One residue gives this target site its character: an arginine, held out on a loop, carrying a positive charge beside a surface made largely of tyrosine, proline and leucine. The target is a cyclophilin-like domain-containing protein from Staphylococcus, and the binder is an antibody Fv. Structures and outcomes here are all computed by a structural model, so read them as likely but unverified.

Target: MTHISLTIQDKTYDATLYDNPTTHQLSTLLPLTITMNELHGNEKYHTLDTTLPTNAEAVRTIKTGDFMLYGDNTLVLFYQDFSTPYTYTKLGKLNDTTDLENLLGHGNVTITISKAE

Starting binder: VH: EVQLQESGPSLVKPSQTLSLTCSVTGDSNRLLDLSWIRKFPGNKLEYMGYIDPYGQISYHPSLKSRISITRDTSKNQYYLQLNSVTTEDTATYYCASLYEYVWGAGTTVTVSS VL: DIVLTQSPATLSVTPGDSVSLSCRASQSVEFMLHWYQQKSHESPRLLIKYATELASGIPSRFSGSGSGTDFTLSINSVETEDFGMYFCQQLDTYPFTFGGGTKLEIK

In silico complex, binder last:
């Protein structure tokens, strides 16, 4: 398992990446500074310029802090707990989600994703 | 609150293309997961397909050869096109959002010569 | 396609009665099942999401139970505005199919 950092404004969240082909290729793109768009009051997303390997599965239940790939090029960070019929490739999760929703807000947000070490 | 309204022809001839529009009002700054669903005479509901907020599309396999779902985000409109219709396509057509839990009022389309 | 079988097809009751409507899936859909109400000349209205969760704005006399293949919608003390059609929808496996409906009518 690999640790990464998600930095939002001045706060850094520690995240754990699962070990799979998708996260291996994602790691080669770090560091990334991206603007993520708001969706439905429960998630932020960003469409990459490139594609990643996929292993989409029906995840059923989303937890705050889950980090996933939708399709082959869309990074998704969830900040609400809810159930979904959609399929995702799992990337990882934030290890501590304290104040995450308040910090992300309900508009677009700039996030820096970097390797932790 | 998000509101959905279907519009389009009420009568279409066999072999022609059925074209419907779903207009979104209320909280117009959102992209929606937008599904098309139809209700046949006799109250049977069929899930036809959807476009997700990310722009990816899924169709019911039985319709895949003749259905098209698209959107125009600048107009807050979503579109259904169903080619080569027959009388078996006579139904009330709905647009709906699963994430917003809202349905349009429906529009009845008759396919008849 | 997953087949949803609703029973009974018609249920005749007097206001104040308590009723249960059944939805049975041809294979497990886990908790991925919604219940809708549709009155004449209206669009479907979500009552229960994900088998047991009461949708926003829905009166507490409605409740859902079940998982896997067998699901129940319960209405405690039916009111006159409750008469109409009730549908279940599964969201486990695309395409997200619907049941044939139960008509709730006044006795």
């Amino acid at each position: 398992m690999t640790h990464i950092s998600l930095t939002i404004q001045d706060k850094t969240y520690d995240a754990t990446l699962y070990d799979n082909p998708t996260t291996h290729q994602l790691s080669t793109l770090l560091p990334l500074t991206i603007t993520m768009n708001e969706l439905h009051g429960n998630e932020k997303y960003h469409t990459l310029d490139t594609t990643l390997p996929t292993n989409a599965e029906a995840v059923r239940t989303i937890k705050t802090g889950d980090f996933m790939l939708y399709g082959d090029n869309t990074l998704v960070l969830f900040y609400q707990d809810f159930s979904t019929p959609y399929t995702y490739t799992k990337l990882g999760k934030l290890n501590d989600t304290t104040d995450l929703e308040n910090l992300l807000g309900h508009g677009n947000v700039t996030i820096t994703i970097s390797k932790a070490e | 609150e998000v509101q959905l309204q279907e519009s389009g022809p009420s009568l279409v001839k066999p072999s022609q293309t059925l074209s419907l529009t779903c207009s979104v009002t209320g909280d117009s700054n959102r992209l929606l997961d937008l599904s098309w669903i139809r209700k046949f005479p006799g109250n049977k509901l069929e899930y036809m397909g959807y476009i997700d907020p990310y722009g990816q599309i899924s169709y019911h396999p039985s319709l895949k050869s003749r259905i098209s779902i698209t959107r125009d985000t600048s107009k807050n409109q979503y579109y259904l096109q169903l080619n080569s219709v027959t009388t078996e396509d006579t139904a009330t057509y709905y647009c709906a959002s699963l994430y917003e839990y809202v349905w349009g009022a429906g529009t009845t389309v008759t396919v008849s010569s | 396609d997953i087949v949803l079988t609703q029973s009974p097809a018609t249920l005749s009751v007097t206001p104040g009665d308590s009723v249960s409507l059944s939805c049975r899936a041809s294979q497990s859909v886990e908790f991925m099942l919604h219940w809708y109400q549709q009155k004449s000349h209206e669009s479907p209205r979500l009552l229960i999401k994900y088998a047991t969760e009461l949708a926003s704005g829905i009166p507490s006399r409605f409740s859902g139970s079940g998982s896997g293949t067998d699901f129940t919608l319960s209405i405690n003390s039916v009111e006159t505005e409750d008469f109409g059609m009730y549908f279940c929808q599964q969201l486990d496996t695309y395409p997200f199919t619907f049941g044939g409906g139960t008509k709730l009518e006044i006795k």

That arginine is Arg60. Target residues are written plainly, while binder residues carry H: for the heavy chain or L: for the light chain, numbered sequentially along each chain rather than by an antibody scheme. In the starting model, L:Glu30 and L:Asp92 both form salt bridges with Arg60. The light chain also covers Ser83 and Pro85, while the heavy chain spreads over Tyr86, His40 and a strand patch around Leu39, Tyr45 and Tyr70. Each swap below is made on the parent, meaning the best design so far.

Is the H:Y99N variant a weaker or stronger partner for the target? Apparently neither: the prediction is about level, so the parent stays. H:Tyr99, in CDR-H3, packs on His40, Phe82 and Tyr86. Asparagine gives up that packing and hydrogen-bonds to His40 instead. The polar contact may make up for the lost ring, or the ring may not have contributed much.

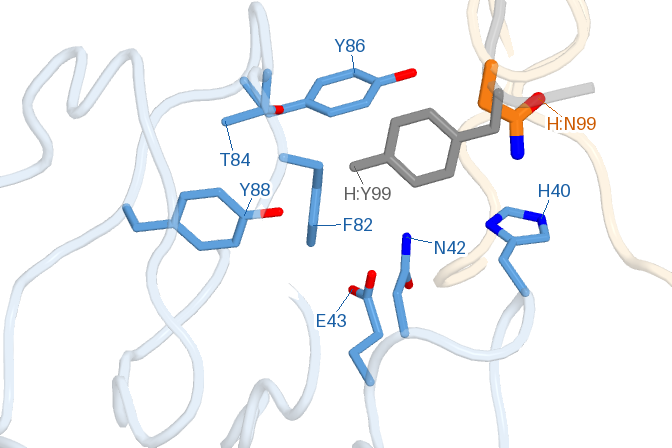
H:Y99N, with the old side chain in gray, the new one in orange and target residues, including His40, Phe82 and Tyr86, in blue. Throughout, dashed lines are the polar contacts of just the one model drawn; the discussion ignores those that don't recur across predictions.

Can L:F96Y be regarded as beneficial for engagement of the target? No, it is predicted to be inconsequential, and the parent is kept. L:Phe96, in CDR-L3, packs on Pro85, whereas the tyrosine only grazes it. The two side chains differ by one hydroxyl, and the weaker contact seems to cost little.

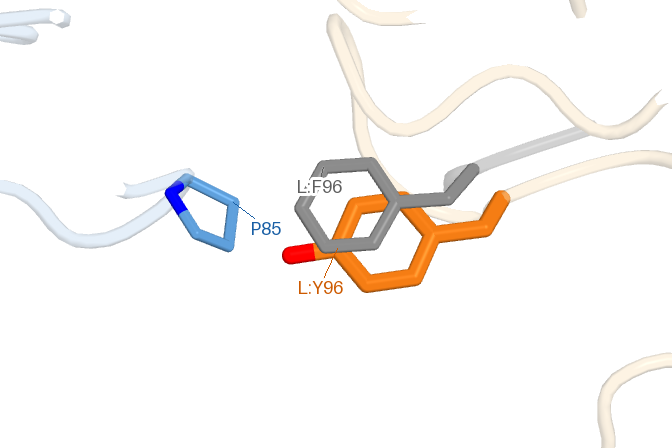
L:F96Y beside target residue Pro85.

How would you describe the impact of L:L91V on binding? Negligible, most likely, so the parent is unchanged. L:Leu91 is another CDR-L3 residue resting on Pro85, and the smaller valine still rests there. Nearby L:Met32 loses its own contact with Pro85, yet the predicted outcome hardly moves. One greasy side chain probably stands in well enough for another.

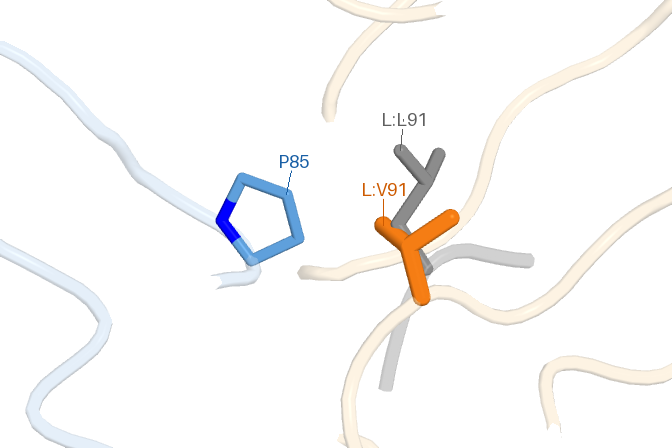
L:L91V beside target residue Pro85.

Does L:E30Y make the binder–target association less stable? No, the model expects it to become more stable, and this swap is carried forward. L:Glu30, in CDR-L1, forms a salt bridge with Arg60; tyrosine replaces that charge pairing with packing on the same arginine. An aromatic ring can sit favorably against a positively charged side chain, and L:Asp92 still supplies a negative charge, which may be why the trade pays.

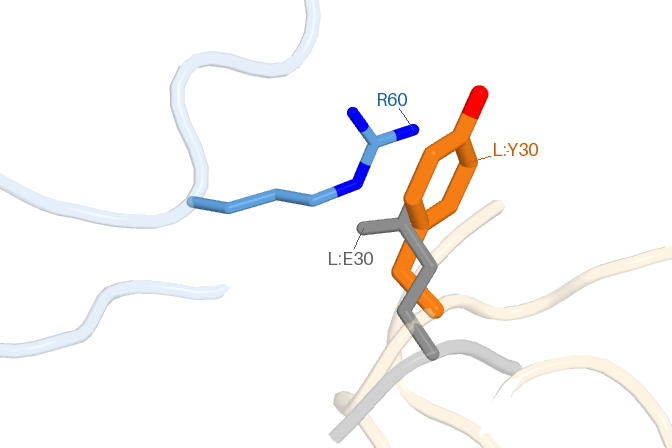
L:E30Y beside target residue Arg60.

Would the L:D92H variant bind the target less well than the parent, which now carries L:Tyr30? Yes, far less well by prediction, so the swap is dropped. L:Asp92, in CDR-L3, holds a salt bridge with Arg60, and histidine makes no steady contact with the target at all. The whole pose shifts: H:Leu31 and H:Pro53 pick up new contacts, but H:Asp33 and H:Tyr50 lose theirs with Tyr86. Histidine cannot offer the negative charge that Arg60 appears to need.

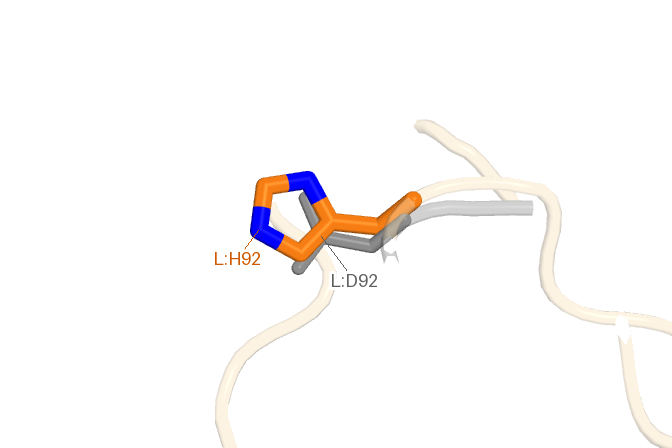
L:D92H, with the old binder laid onto the new pose; no target residue is close enough to be drawn.

Is the H:E100Q variant a weaker or stronger partner for the target? Neither, as far as the model can tell, and the parent stands. H:Glu100, in CDR-H3, has no steady contact with the target, and glutamine manages only a marginal touch on His40. Removing a charge that was not engaged would be expected to matter little.

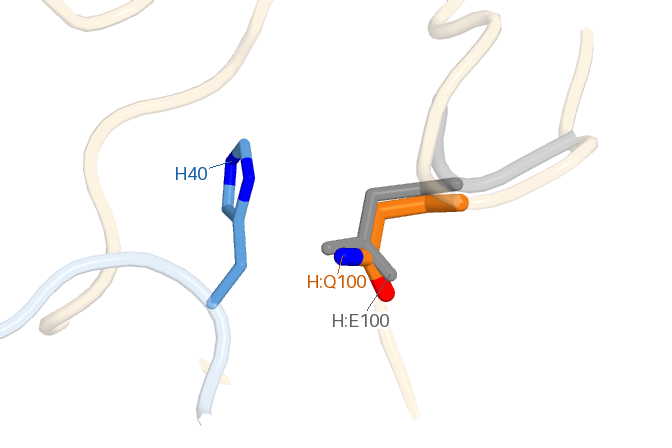
H:E100Q near target residue His40.

Can H:Y99P be regarded as beneficial for engagement of the target? No, it is predicted to be inconsequential, and the parent keeps its tyrosine. Proline abandons the packing on His40, Phe82 and Tyr86 and puts no steady contact in its place. That the prediction barely changes suggests the tyrosine's broad contact is worth less than it looks.

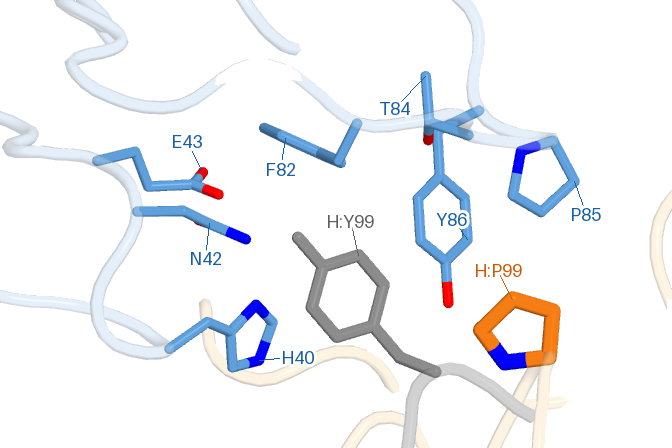
H:Y99P, with target residues including His40, Phe82 and Tyr86.

How would you describe the impact of H:Y54N on binding? Negative, most likely, and the swap is not kept. H:Tyr54, in CDR-H2, lies across Leu39, Tyr45, Tyr70, Thr74 and Val76 and hydrogen-bonds to Glu43. Asparagine is left with faint touches on Thr47, Tyr70 and Thr74. It is probably too small, and lacks the aromatic ring, to cover this patch.

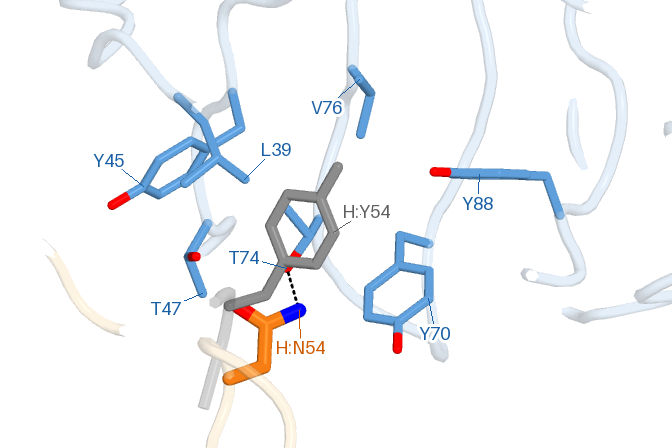
H:Y54N at the strand patch, with target residues including Leu39, Tyr45, Tyr70 and Thr74.

Does L:D92V make the binder–target association less stable? Yes, much less stable according to the model, so the parent again stays. L:Asp92 is the residue in a salt bridge with Arg60. With valine there, the model does not settle on a trustworthy arrangement, so the new contacts cannot be read with confidence. What is certain is that valine has no charge to pair with the arginine, a lack that fits the predicted loss.

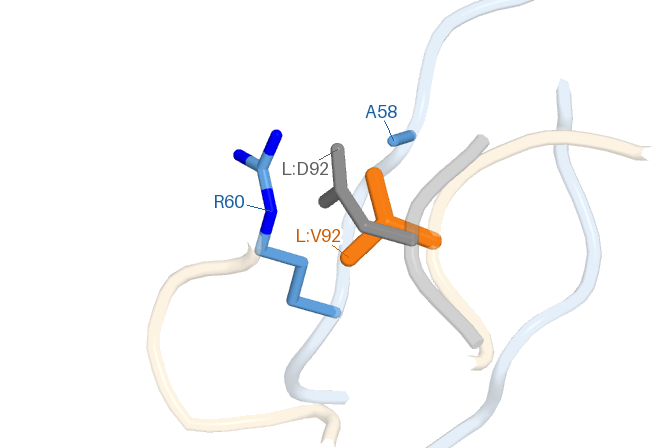
L:D92V laid onto the earlier design's pose, with target residues Ala58 and Arg60.

Would the variant combining L:Y30A and L:L91Y bind the target less well than the parent? Yes, far less well by prediction, and neither swap is carried forward. L:Tyr30 packs on Arg60 and L:Leu91 on Pro85; their replacements, alanine and tyrosine, make no steady contact. On the heavy chain, H:Asp33 and H:Tyr50 lose Tyr86, while H:Tyr54 gains a hydrogen bond to Tyr88. Alanine is too small to replace a ring and tyrosine is bulkier than leucine, but the trial cannot say which swap does the damage.

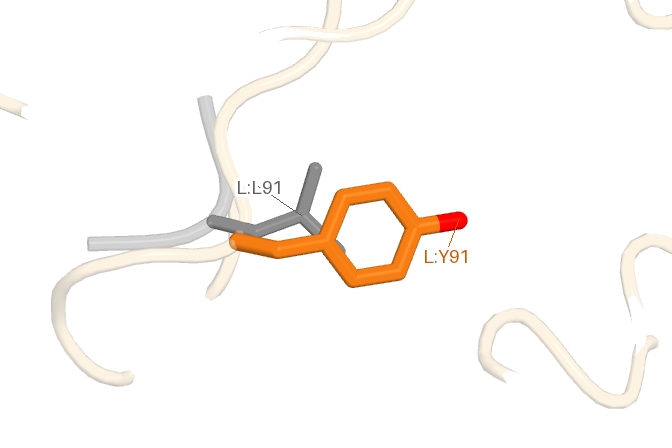
L:L91Y, from the variant that also carries L:Y30A, with the old binder laid onto the new pose; no target residue is close enough to be drawn.

Is the H:Y50T variant a weaker or stronger partner for the target? Weaker, the model suggests, so the parent keeps its tyrosine. H:Tyr50, in CDR-H2, packs on Tyr86, and threonine has no steady contact there. H:Pro53 also loses its packing on His40. Threonine is small and not aromatic, so it likely cannot reach or cover Tyr86 as the larger ring does.

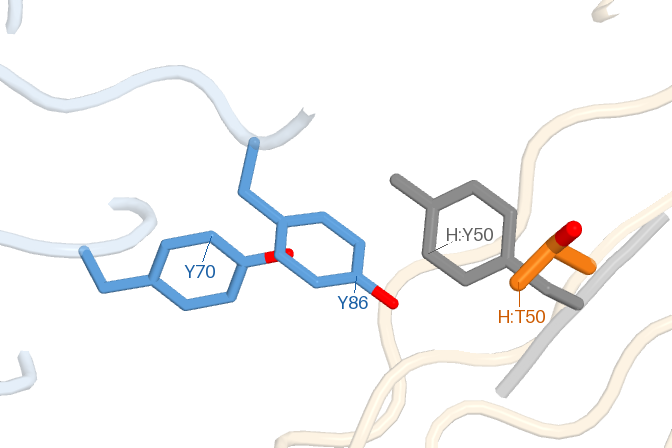
H:Y50T near target residues Tyr70 and Tyr86.

Can L:F96Y be regarded as beneficial for engagement of the target now that L:Tyr30 is in the parent? No, it is again predicted to be inconsequential, and phenylalanine stays. This time the tyrosine side chain hydrogen-bonds to the backbone of Pro85 instead of packing on it, while H:Pro53 loses His40. The new polar contact may simply offset what is given up.

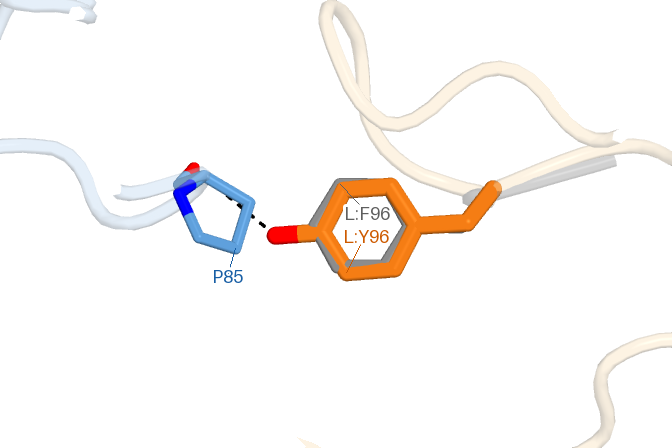
L:F96Y, on the parent with L:Tyr30, beside target residue Pro85.

How would you describe the impact of H:Y99N on binding in this same newer parent? Positive, most likely, and the swap is adopted. As before, asparagine gives up Phe82 and Tyr86 and hydrogen-bonds to His40, but here it also packs on His40. A compact polar side chain seems to suit the histidine. Even so, the contacts do not fully explain why the same swap was neutral on the starting design.

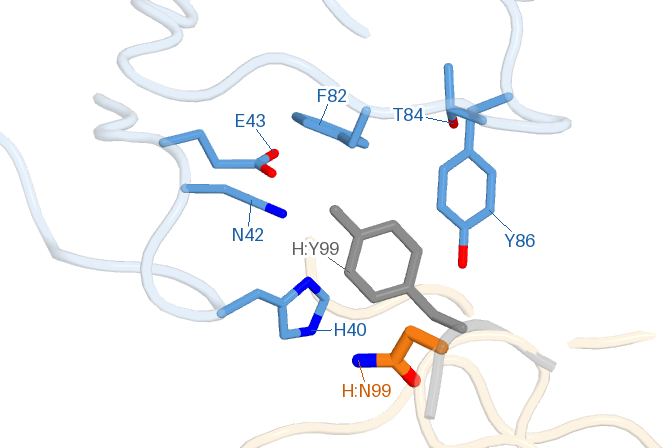
H:Y99N, on the parent with L:Tyr30, with target residues including His40, Phe82 and Tyr86.

Does H:R30S make the binder–target association less stable? No, predicted stability is about the same, and the parent keeps its arginine. H:Arg30, in CDR-H1, packs on His40, and serine loses that contact. Since the loss makes so little difference, the arginine's contact is probably a minor one.

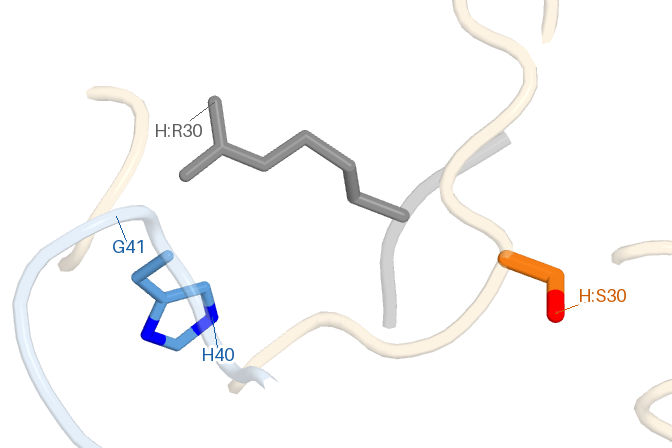
H:R30S near target residues His40 and Gly41.

Would the variant combining H:P53A and L:F96W bind the target less well than the parent? No, it is expected to bind better, and both swaps are carried forward. H:Pro53, in CDR-H2, packs on Leu39 and His40; alanine keeps only Leu39. L:Trp96 keeps Pro85 and adds Tyr86. Elsewhere, H:Asp33 gains a hydrogen bond to His40 and H:Leu98 reaches Tyr86, while H:Asp52 loses its packing there. Tryptophan's larger aromatic surface could plausibly help, but the two swaps arrive together and the credit cannot be divided.

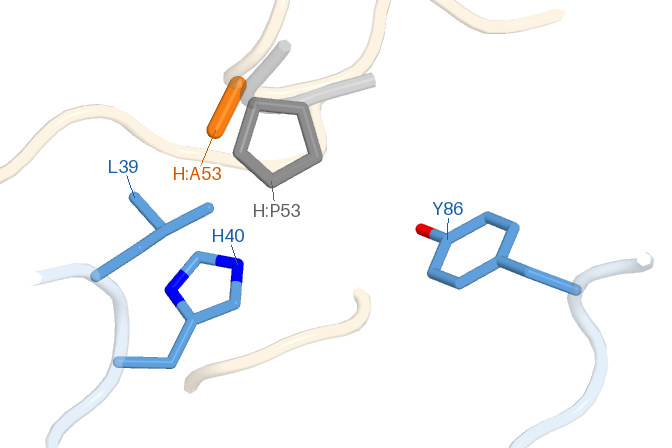
H:P53A, from the variant that also carries L:F96W, with target residues Leu39, His40 and Tyr86.

Is the H:R30E variant a weaker or stronger partner for the target? Apparently neither, so the parent is unchanged. In this parent H:Arg30 has no steady contact with the target. Glutamate packs on His40 but brings its negative charge close to that of Glu38. The gain and the repulsion may cancel out.

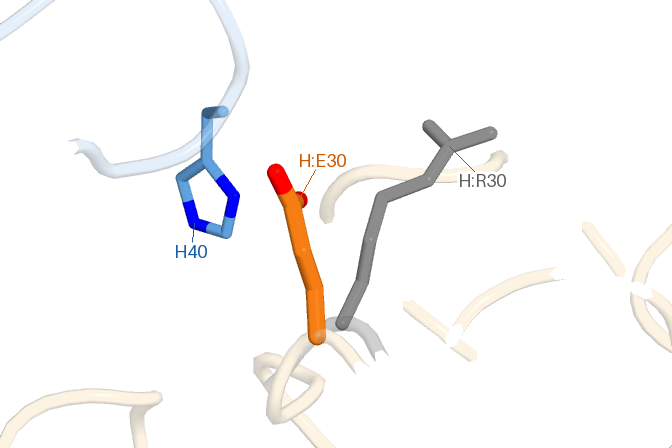
H:R30E near target residue His40.

Can H:D33A be regarded as beneficial for engagement of the target? No, it is predicted to be detrimental, and the aspartate stays. H:Asp33, in CDR-H1, hydrogen-bonds to both His40 and Tyr86 and packs on the latter. Alanine retains only a slight touch on Tyr86. Its side chain cannot hydrogen-bond, which probably accounts for the loss.

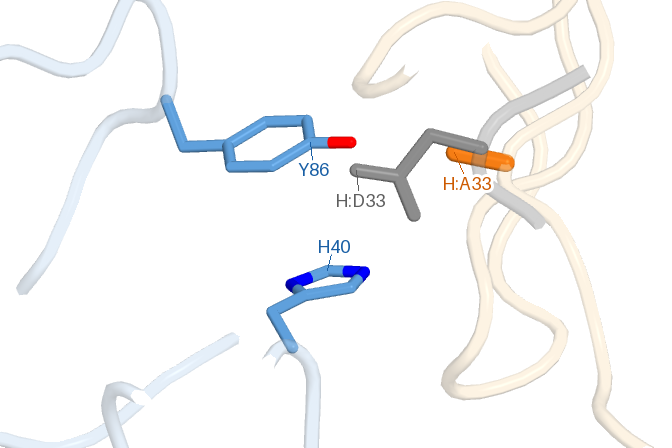
H:D33A near target residues His40 and Tyr86.

How would you describe the impact of H:Y54S on binding? Negative, most likely, and the parent holds. H:Tyr54 packs on Leu39, Tyr45, Tyr70 and Thr74 and hydrogen-bonds to Glu43; serine keeps only some packing on Tyr45. As with asparagine, a small polar side chain seems unable to fill the space of the ring.

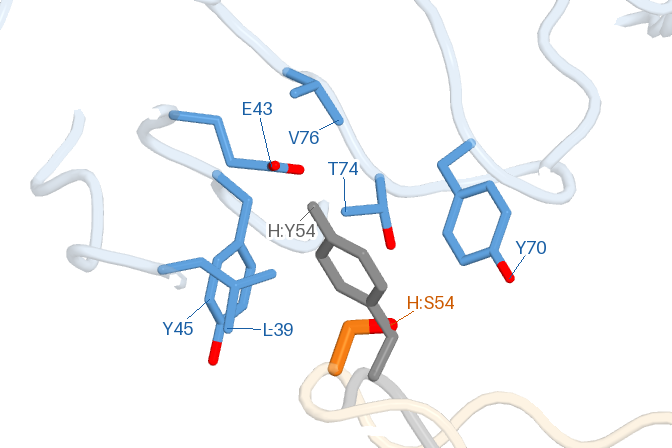
H:Y54S at the strand patch, with target residues including Leu39, Glu43, Tyr45 and Tyr70.

The best design overall is therefore the one carrying L:E30Y, H:Y99N, H:P53A and L:F96W, and it is predicted to bind far better than the starting antibody.

Final binder: VH: EVQLQESGPSLVKPSQTLSLTCSVTGDSNRLLDLSWIRKFPGNKLEYMGYIDAYGQISYHPSLKSRISITRDTSKNQYYLQLNSVTTEDTATYYCASLNEYVWGAGTTVTVSS VL: DIVLTQSPATLSVTPGDSVSLSCRASQSVYFMLHWYQQKSHESPRLLIKYATELASGIPSRFSGSGSGTDFTLSINSVETEDFGMYFCQQLDTYPWTFGGGTKLEIK

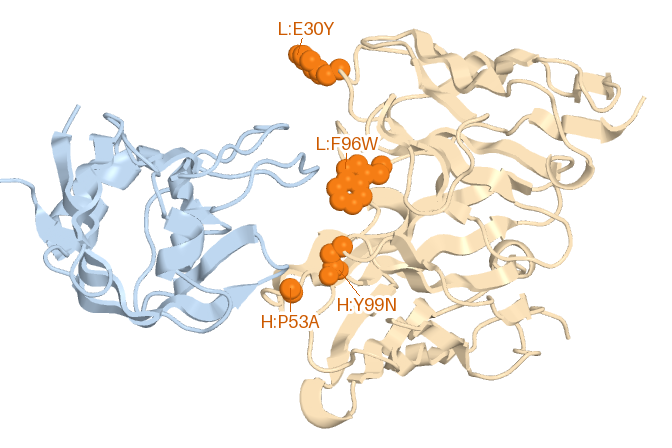
The whole final complex, with the target in pale blue, the binder in pale orange and the side chains that differ from the start shown as orange spheres.

So what does this target want from a binder? Around Arg60, the predictions favor a negative charge at L:92, where both histidine and valine fare far worse, and an aromatic ring at L:30, where tyrosine improves on glutamate. Alanine at L:30 looks risky, though it was tried only alongside L:L91Y.

On the heavy chain, the predictions favor a large aromatic side chain at H:54 to cover the patch from Leu39 to Thr74, and tyrosine over threonine at H:50 to pack on Tyr86. They also favor keeping aspartate at H:33, which can hydrogen-bond to His40 and Tyr86. Small replacements at these three positions are best avoided.

Other positions are more forgiving. H:99 does not need its large ring: proline is tolerated, and asparagine ranges from neutral to helpful depending on the parent. At L:91, valine does as well as leucine over Pro85, while tyrosine is doubtful. At L:96, phenylalanine and tyrosine look interchangeable, and tryptophan is promising but tested only with H:P53A, so alanine at H:53 carries the same doubt. Swaps at H:30 and H:100 change little, which makes them poor places to look for gains.